Substitutions in a nanobody against an actinomycete Tudor domain protein

The target was a hypervirulence-associated Tudor domain-containing protein from Actinomycetes, or possibly one domain of it: MSITTNDTVEWNTSQGTTHGAAREKRTSPFTFEGQKFNASDDEPYWIVESDKTGAKAAHKESSLTKKK

The starting binder was a nanobody: QVQLVESGGGLVQVGGSLRLSCVVSGSDFSLHSIGWYRQAPGKRREMVADIFSFGSTNYAGSVKGRFTISRDNAKKTSYLQMNNVKPEDTGVYYCRLDADDAYWGQGTQVTVSS

The two are predicted to dock like this:
Amino acid sequence: MSITTNDTVEWNTSQGTTHGAAREKRTSPFTFEGQKFNASDDEPYWIVESDKTGAKAAHKESSLTKKK
Amino acid sequence: QVQLVESGGGLVQVGGSLRLSCVVSGSDFSLHSIGWYRQAPGKRREMVADIFSFGSTNYAGSVKGRFTISRDNAKKTSYLQMNNVKPEDTGVYYCRLDADDAYWGQGTQVTVSS
Repeated sequence: MSITTNDTVEWNTSQGTTHGAAREKRTSPFTFEGQKFNASDDEPYWIVESDKTGAKAAHKESSLTKKK
Repeated sequence: QVQLVESGGGLVQVGGSLRLSCVVSGSDFSLHSIGWYRQAPGKRREMVADIFSFGSTNYAGSVKGRFTISRDNAKKTSYLQMNNVKPEDTGVYYCRLDADDAYWGQGTQVTVSS
């Protein structure tokens, strides 16, 4: 169940389930929008983009559900 | 067969400038983050700077304001402009591509002399 660039994915927010695309994988630590994320080979993160708003967010790969 | 090749290293005097290049082949470079790391003798490899495919950058505090990372997607190349270099900047500089896996170059030596 691996996620590939531009896969359709879902993730949860306080407002409910959000849909979008997995845009960019990170396997090393990074800062995004002023917050630090400790990505690693064992805990990859994705920059995701909401279908509805176009907003980008960072989420653990393990927190994403691949659709289709 | 993803390959990353660093170049531009060498000897530079304290306070001087140097520009490193990393040419990437065998990948969809424009879709992936690329970063620069360095390792001094006897020390761990540390992040210096990275840049997302969409252009946002991150810097280690020790280089912020002195180093600038950039990318040219048409040339599949990342650059690290090193200004006002210090002795602690000495080390082997590696580029890293975060694609389907993490890929590393073989490194280029930067030596800062007083």

The site ran along target residues 23 to 32 and included nearby Asp41, Ile47 and Lys56. It combined charged and polar groups, notably Glu24, Arg26 and Thr27, with a hydrophobic patch formed by Phe30, Phe32 and Ile47. Numbering is sequential along each chain and follows no antibody scheme. All structures and binding effects were computed, not measured. Each round made one substitution in the parent, the best design up to that point.

Round 1 tested L31Q in CDR1, and predicted binding was about equivalent to the parent's. Leu31 had only grazed target Thr5, Arg23 and Glu24, and glutamine did the same while also brushing Asn6. The position seemed too peripheral for the added polarity to matter, and leucine stayed.

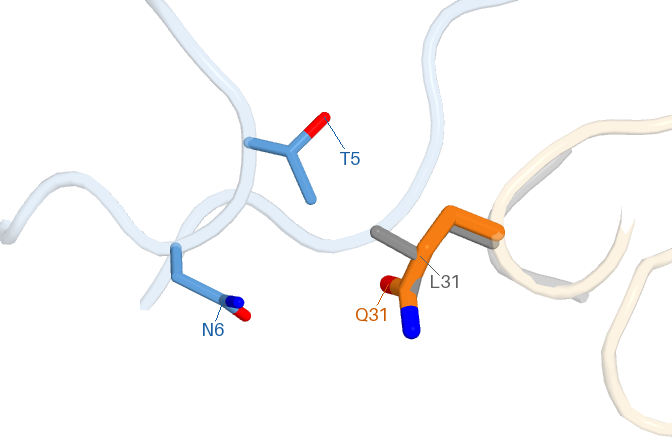
L31Q, with the old side chain in gray, the new one in orange, and target Thr5 and Asn6 in blue. Only one of the repeated predictions is pictured each time, with dashes for its possible hydrogen bonds; a bond that most other predictions lack is treated as absent in the text.

With R96T in CDR3, the binder of round 2 was predicted to hold the target far more loosely. Arg96 had formed hydrogen bonds to the backbone and side chain of target Thr27 and a salt bridge with Asp41. Threonine was probably too short to replace these, and the variant had no reliable binding pose. It was discarded.

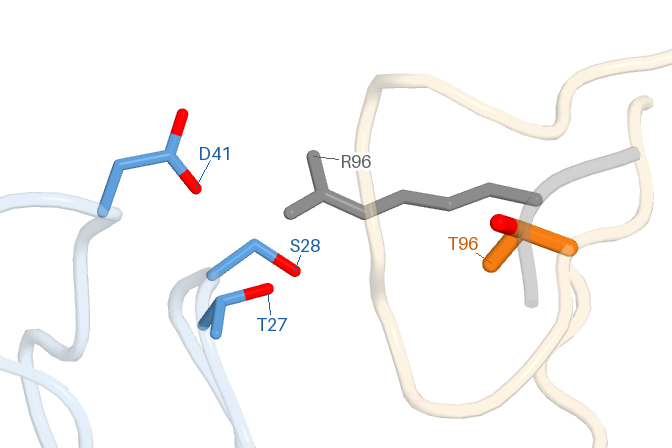
R96T beside target Thr27, Ser28 and Asp41.

In round 3, F52L in CDR2 brought a large loss of predicted affinity. Phe52 had rested against target Glu24, Arg26, Phe30, Phe32 and Ile47, whereas the leucine variant could not be placed with confidence. Hydrophobicity alone seemed insufficient without the broad, flat ring, and phenylalanine was kept.

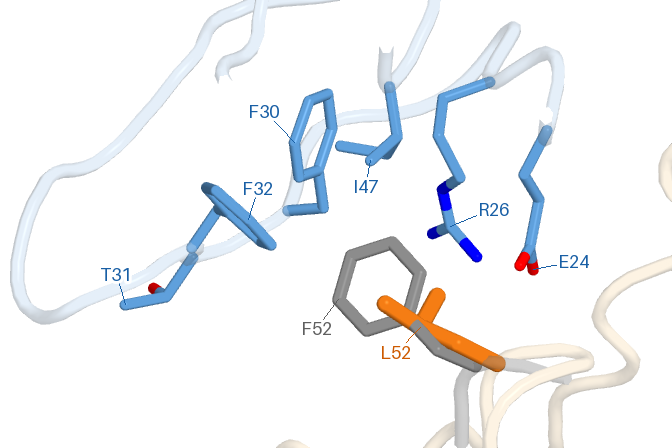
F52L among target Glu24, Arg26, Phe30, Phe32 and Ile47.

According to the model, S53P in round 4 greatly decreased binding. Ser53 in CDR2 had hydrogen-bonded to target Glu24 through both its backbone and its side chain. Proline has neither an amide hydrogen nor a hydroxyl, which may explain why no dependable complex emerged. Serine remained.

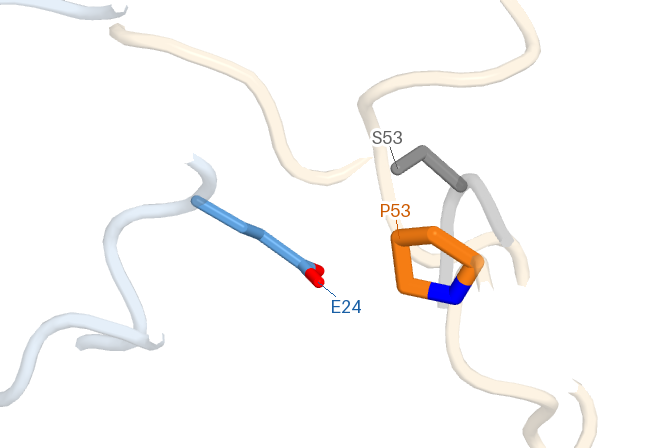
S53P beside target Glu24.

Round 5 tried S33D in CDR1, which was predicted to be far weaker than the parent and was dropped. Ser33 had hydrogen-bonded to target Glu24 and lain against Arg26. The variant's placement was uncertain, but repulsion between aspartate and Glu24 plausibly outweighed any attraction to Arg26.

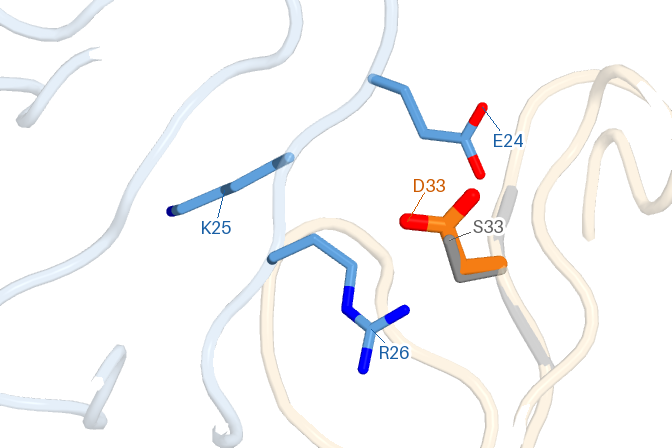
S33D laid onto the parent's pose, with target Glu24, Lys25 and Arg26.

Once R96S was introduced in round 6, the modelled binder held on much more loosely. Like threonine, serine gave no trustworthy pose, suggesting again that a short hydroxyl side chain could not make up for arginine's bonds to target Thr27 and Asp41. The parent was unchanged.

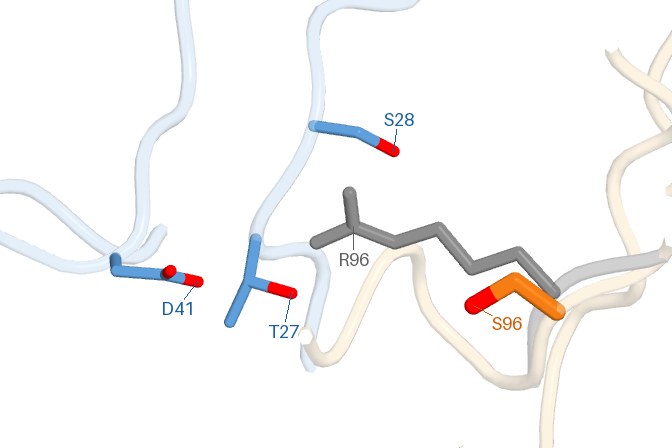
R96S laid onto the parent's pose, with target Thr27, Ser28 and Asp41.

In round 7, F52Y led to a loss of predicted affinity and was set aside. Tyrosine retains the ring that had met target Phe30, Phe32 and Ile47, but adds a hydroxyl that may be hard to accommodate against a nonpolar patch. The variant's position was too uncertain to confirm this.

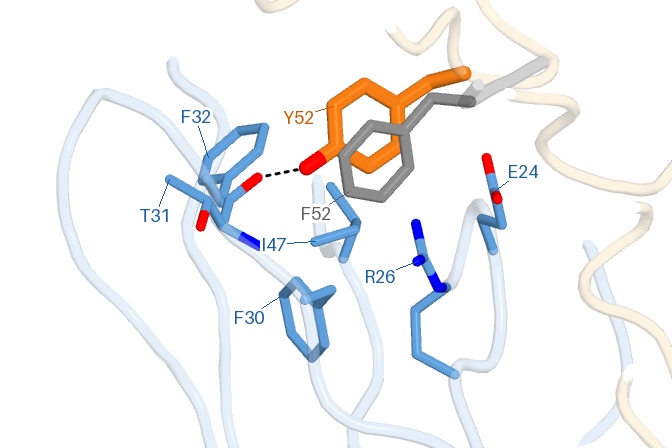
F52Y with target Glu24, Arg26, Phe30, Phe32 and Ile47.

The model indicated that S33A, in round 8's neighbouring position, would have to be judged separately from D50W, the substitution made in round 8, which sharply decreased binding. Asp50 in CDR2 had formed a salt bridge with target Arg26. Tryptophan removed the charge and added bulk, either of which could explain the lack of a settled pose. Aspartate was retained.

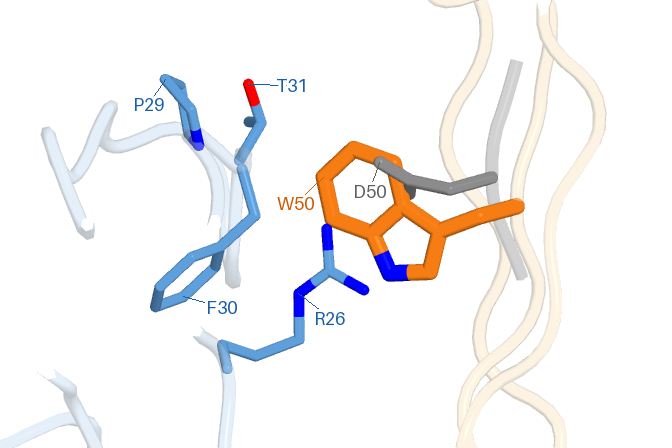
D50W near target Arg26, Pro29, Phe30 and Thr31.

Round 9 tested S33A, and predicted binding was stronger than the parent's. Alanine gave up Ser33's hydrogen bonds to target Glu24 and simply nestled against Glu24 and Arg26. Elsewhere, binder Phe52 lost its contact with target Arg26, and binder Asp98 its hydrogen bond to target Ser28. These losses did not explain the gain, though a methyl group may be cheaper to bury here than a hydroxyl. This variant became the parent.

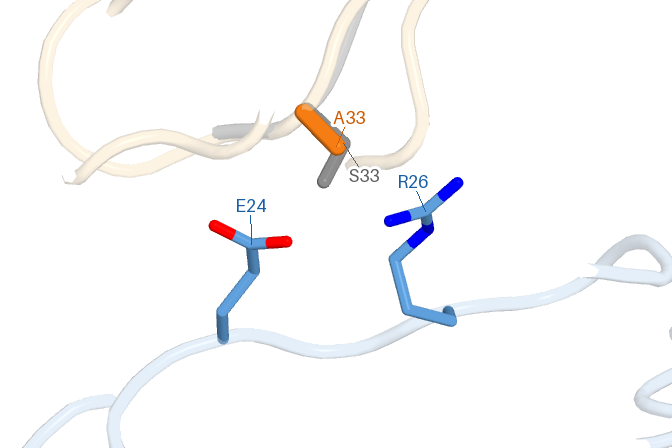
S33A beside target Glu24 and Arg26.

With F54Q in round 10, the binder was expected to bind far more loosely. Phe54 in CDR2 had leaned on target Phe32, Ile47 and Lys56. Flexible, polar glutamine probably covered that surface poorly, and no convincing complex was found. Phenylalanine stayed.

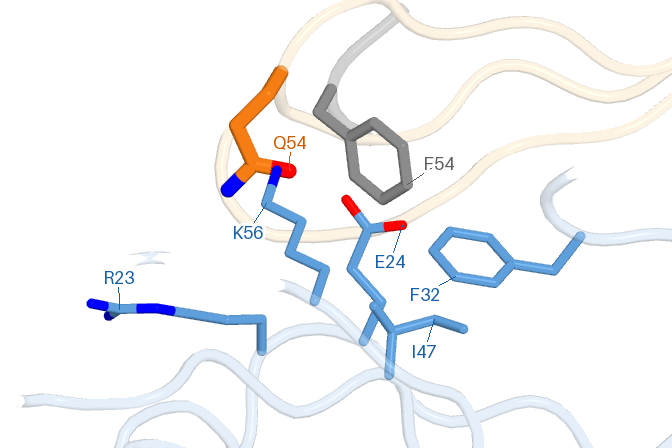
F54Q near target Phe32, Ile47 and Lys56.

Round 11 repeated F52Y, now alongside Ala33, and gave a large loss of predicted affinity. The parent's Phe52 lay against target Glu24, Phe30, Phe32 and Ile47, while the tyrosine variant again lacked a reliable pose. The hydroxyl appeared unwelcome in either background, and the substitution was rejected.

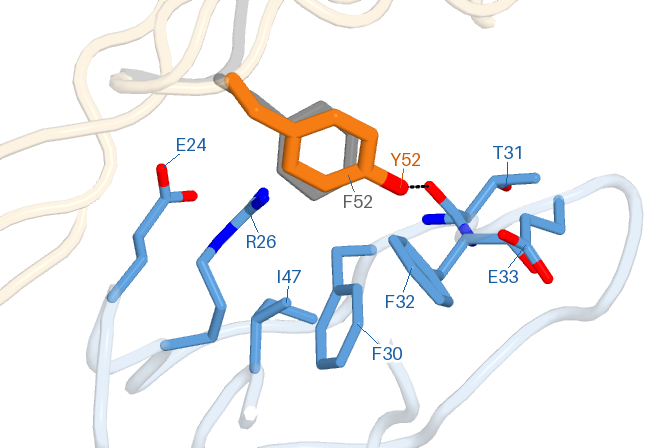
F52Y in the Ala33 background, with target Glu24, Phe30, Phe32 and Ile47.

According to the model, H32Y in round 12 decreased binding. Both histidine and tyrosine at this CDR1 position only skimmed target Thr5 and Glu24, so the contacts offered no explanation. Histidine was kept.

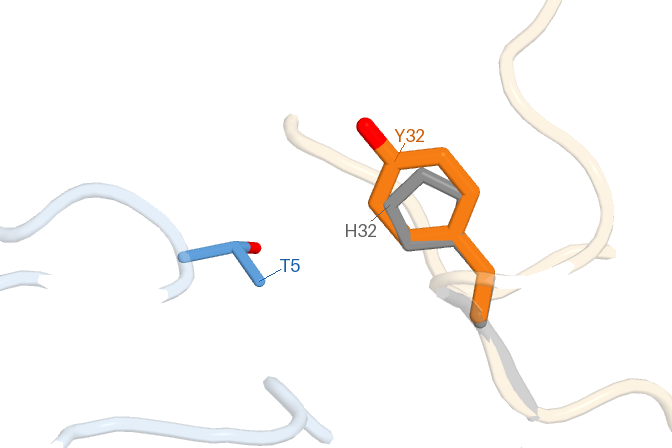
H32Y beside target Thr5.

In round 13, A33Q was computed to be much weaker than the parent. Ala33 had fitted against target Glu24 and Arg26, but the glutamine variant could not be positioned reliably. Together with the aspartate result, this suggested room for only a very small side chain. Alanine remained.

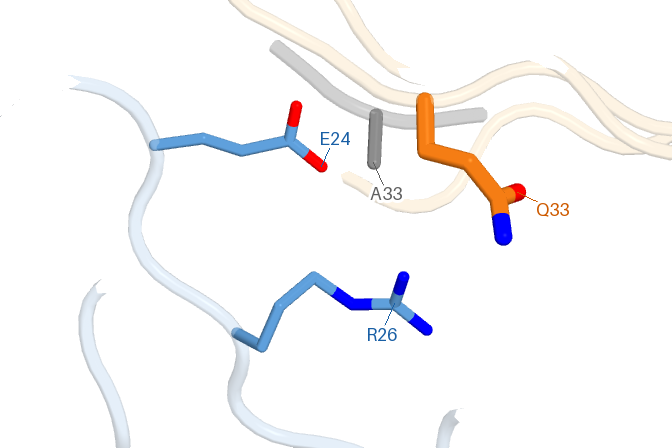
A33Q beside target Glu24 and Arg26.

Once N58H was introduced in round 14, the binder was predicted to hold the target more tightly. Asn58 in CDR2 had touched target Thr31 and hydrogen-bonded to its backbone. Histidine kept the packing without the bond, so its ring may have offered a better surface to the threonine. The new parent carried S33A and N58H.

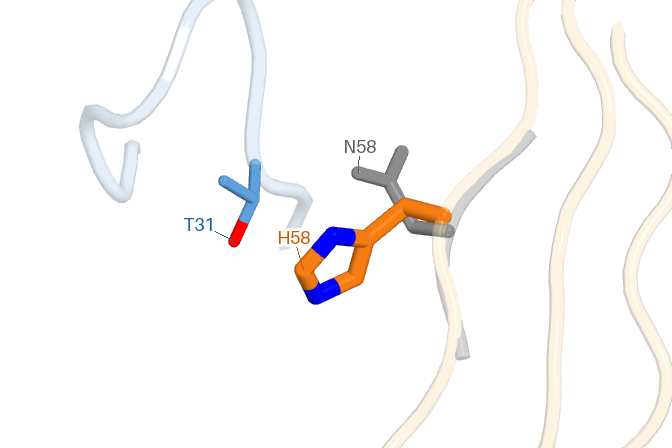
N58H beside target Thr31.

Round 15 returned to F52L, and predicted affinity again fell steeply. No dependable arrangement replaced the ring's contacts with target Glu24, Phe30, Phe32 and Ile47. The gains elsewhere had apparently not relaxed the need for phenylalanine, which was retained.

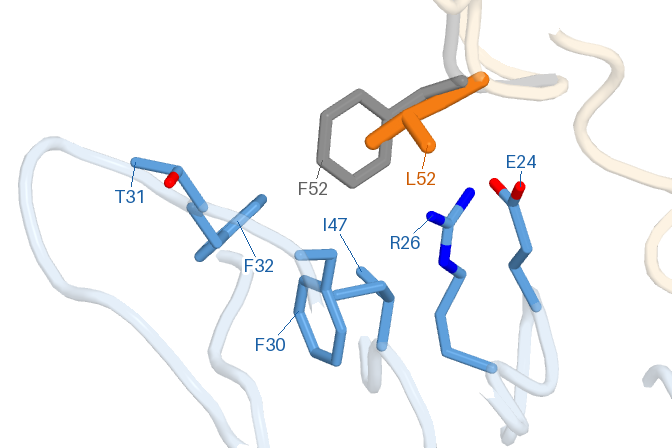
F52L in the Ala33 and His58 background, with target Glu24, Phe30, Phe32 and Ile47.

In the model for round 16, R96H greatly increased binding, and it was adopted. In this parent, Arg96 still hydrogen-bonded to target Thr27 but no longer bridged to Asp41. His96 merely brushed target Ser28, yet its neighbours changed their contacts. Binder Asp98 gained packing against target Thr27 and a hydrogen bond to the Ser28 backbone, and the backbone of binder Ala99 bonded to target Thr27. In exchange, binder Ala33 lost contact with target Glu24, binder Tyr37 lost its hydrogen bond to target Ser28, and binder Asp100 lost its backbone bond to target Lys25. Histidine may have let CDR3 settle closer while supplying bulk that serine and threonine lacked, although those were tested in an earlier parent.

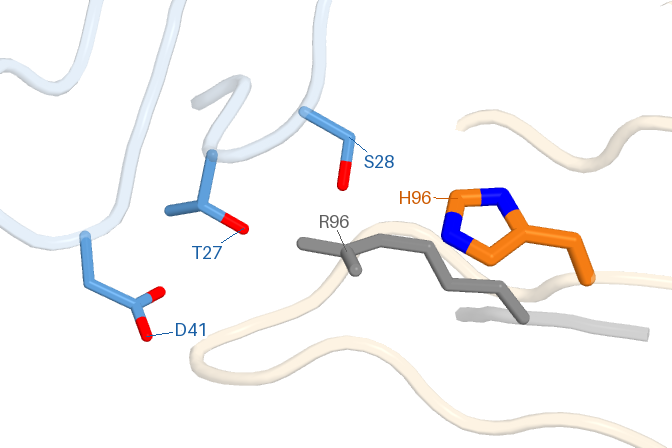
R96H beside target Thr27, Ser28 and Asp41.

The best design overall combined S33A, N58H and R96H. Its interface was modelled with confidence, and it was predicted to bind far better than the starting nanobody: QVQLVESGGGLVQVGGSLRLSCVVSGSDFSLHAIGWYRQAPGKRREMVADIFSFGSTHYAGSVKGRFTISRDNAKKTSYLQMNNVKPEDTGVYYCHLDADDAYWGQGTQVTVSS

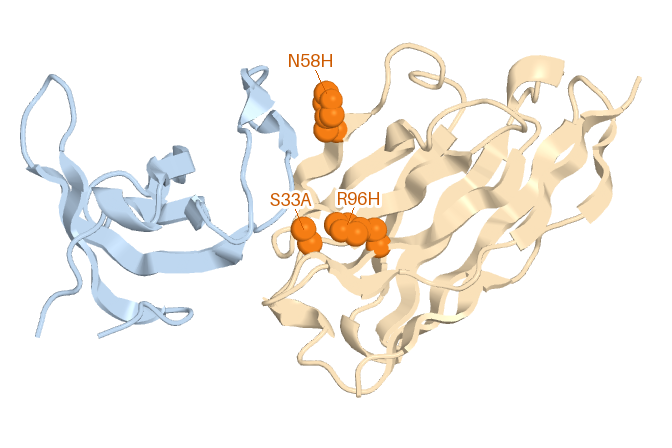
The final complex, with the target in pale blue, the binder in pale orange and the substituted side chains as orange spheres.

For this target, the predictions favored a binder that covers the patch around target Phe32 and Ile47 with phenylalanines at positions 52 and 54. They also favored matched polar partners: binder Asp50 and Asp98 for target Arg26, binder Ser53 for target Glu24, and hydrogen bonds from CDR3 to the target loop at Thr27 and Ser28. Among the residues tried, alanine did best at binder position 33 and histidine at 58 and 96. Each gave up direct hydrogen bonding, so overall fit seemed to matter more there than preserving every bond.

The predictions argued against leucine or tyrosine at binder position 52, glutamine at 54, proline at 53, tryptophan at 50 and tyrosine at 32. They also disfavored short hydroxyl side chains at 96, and an acidic or long side chain at 33, next to target Glu24.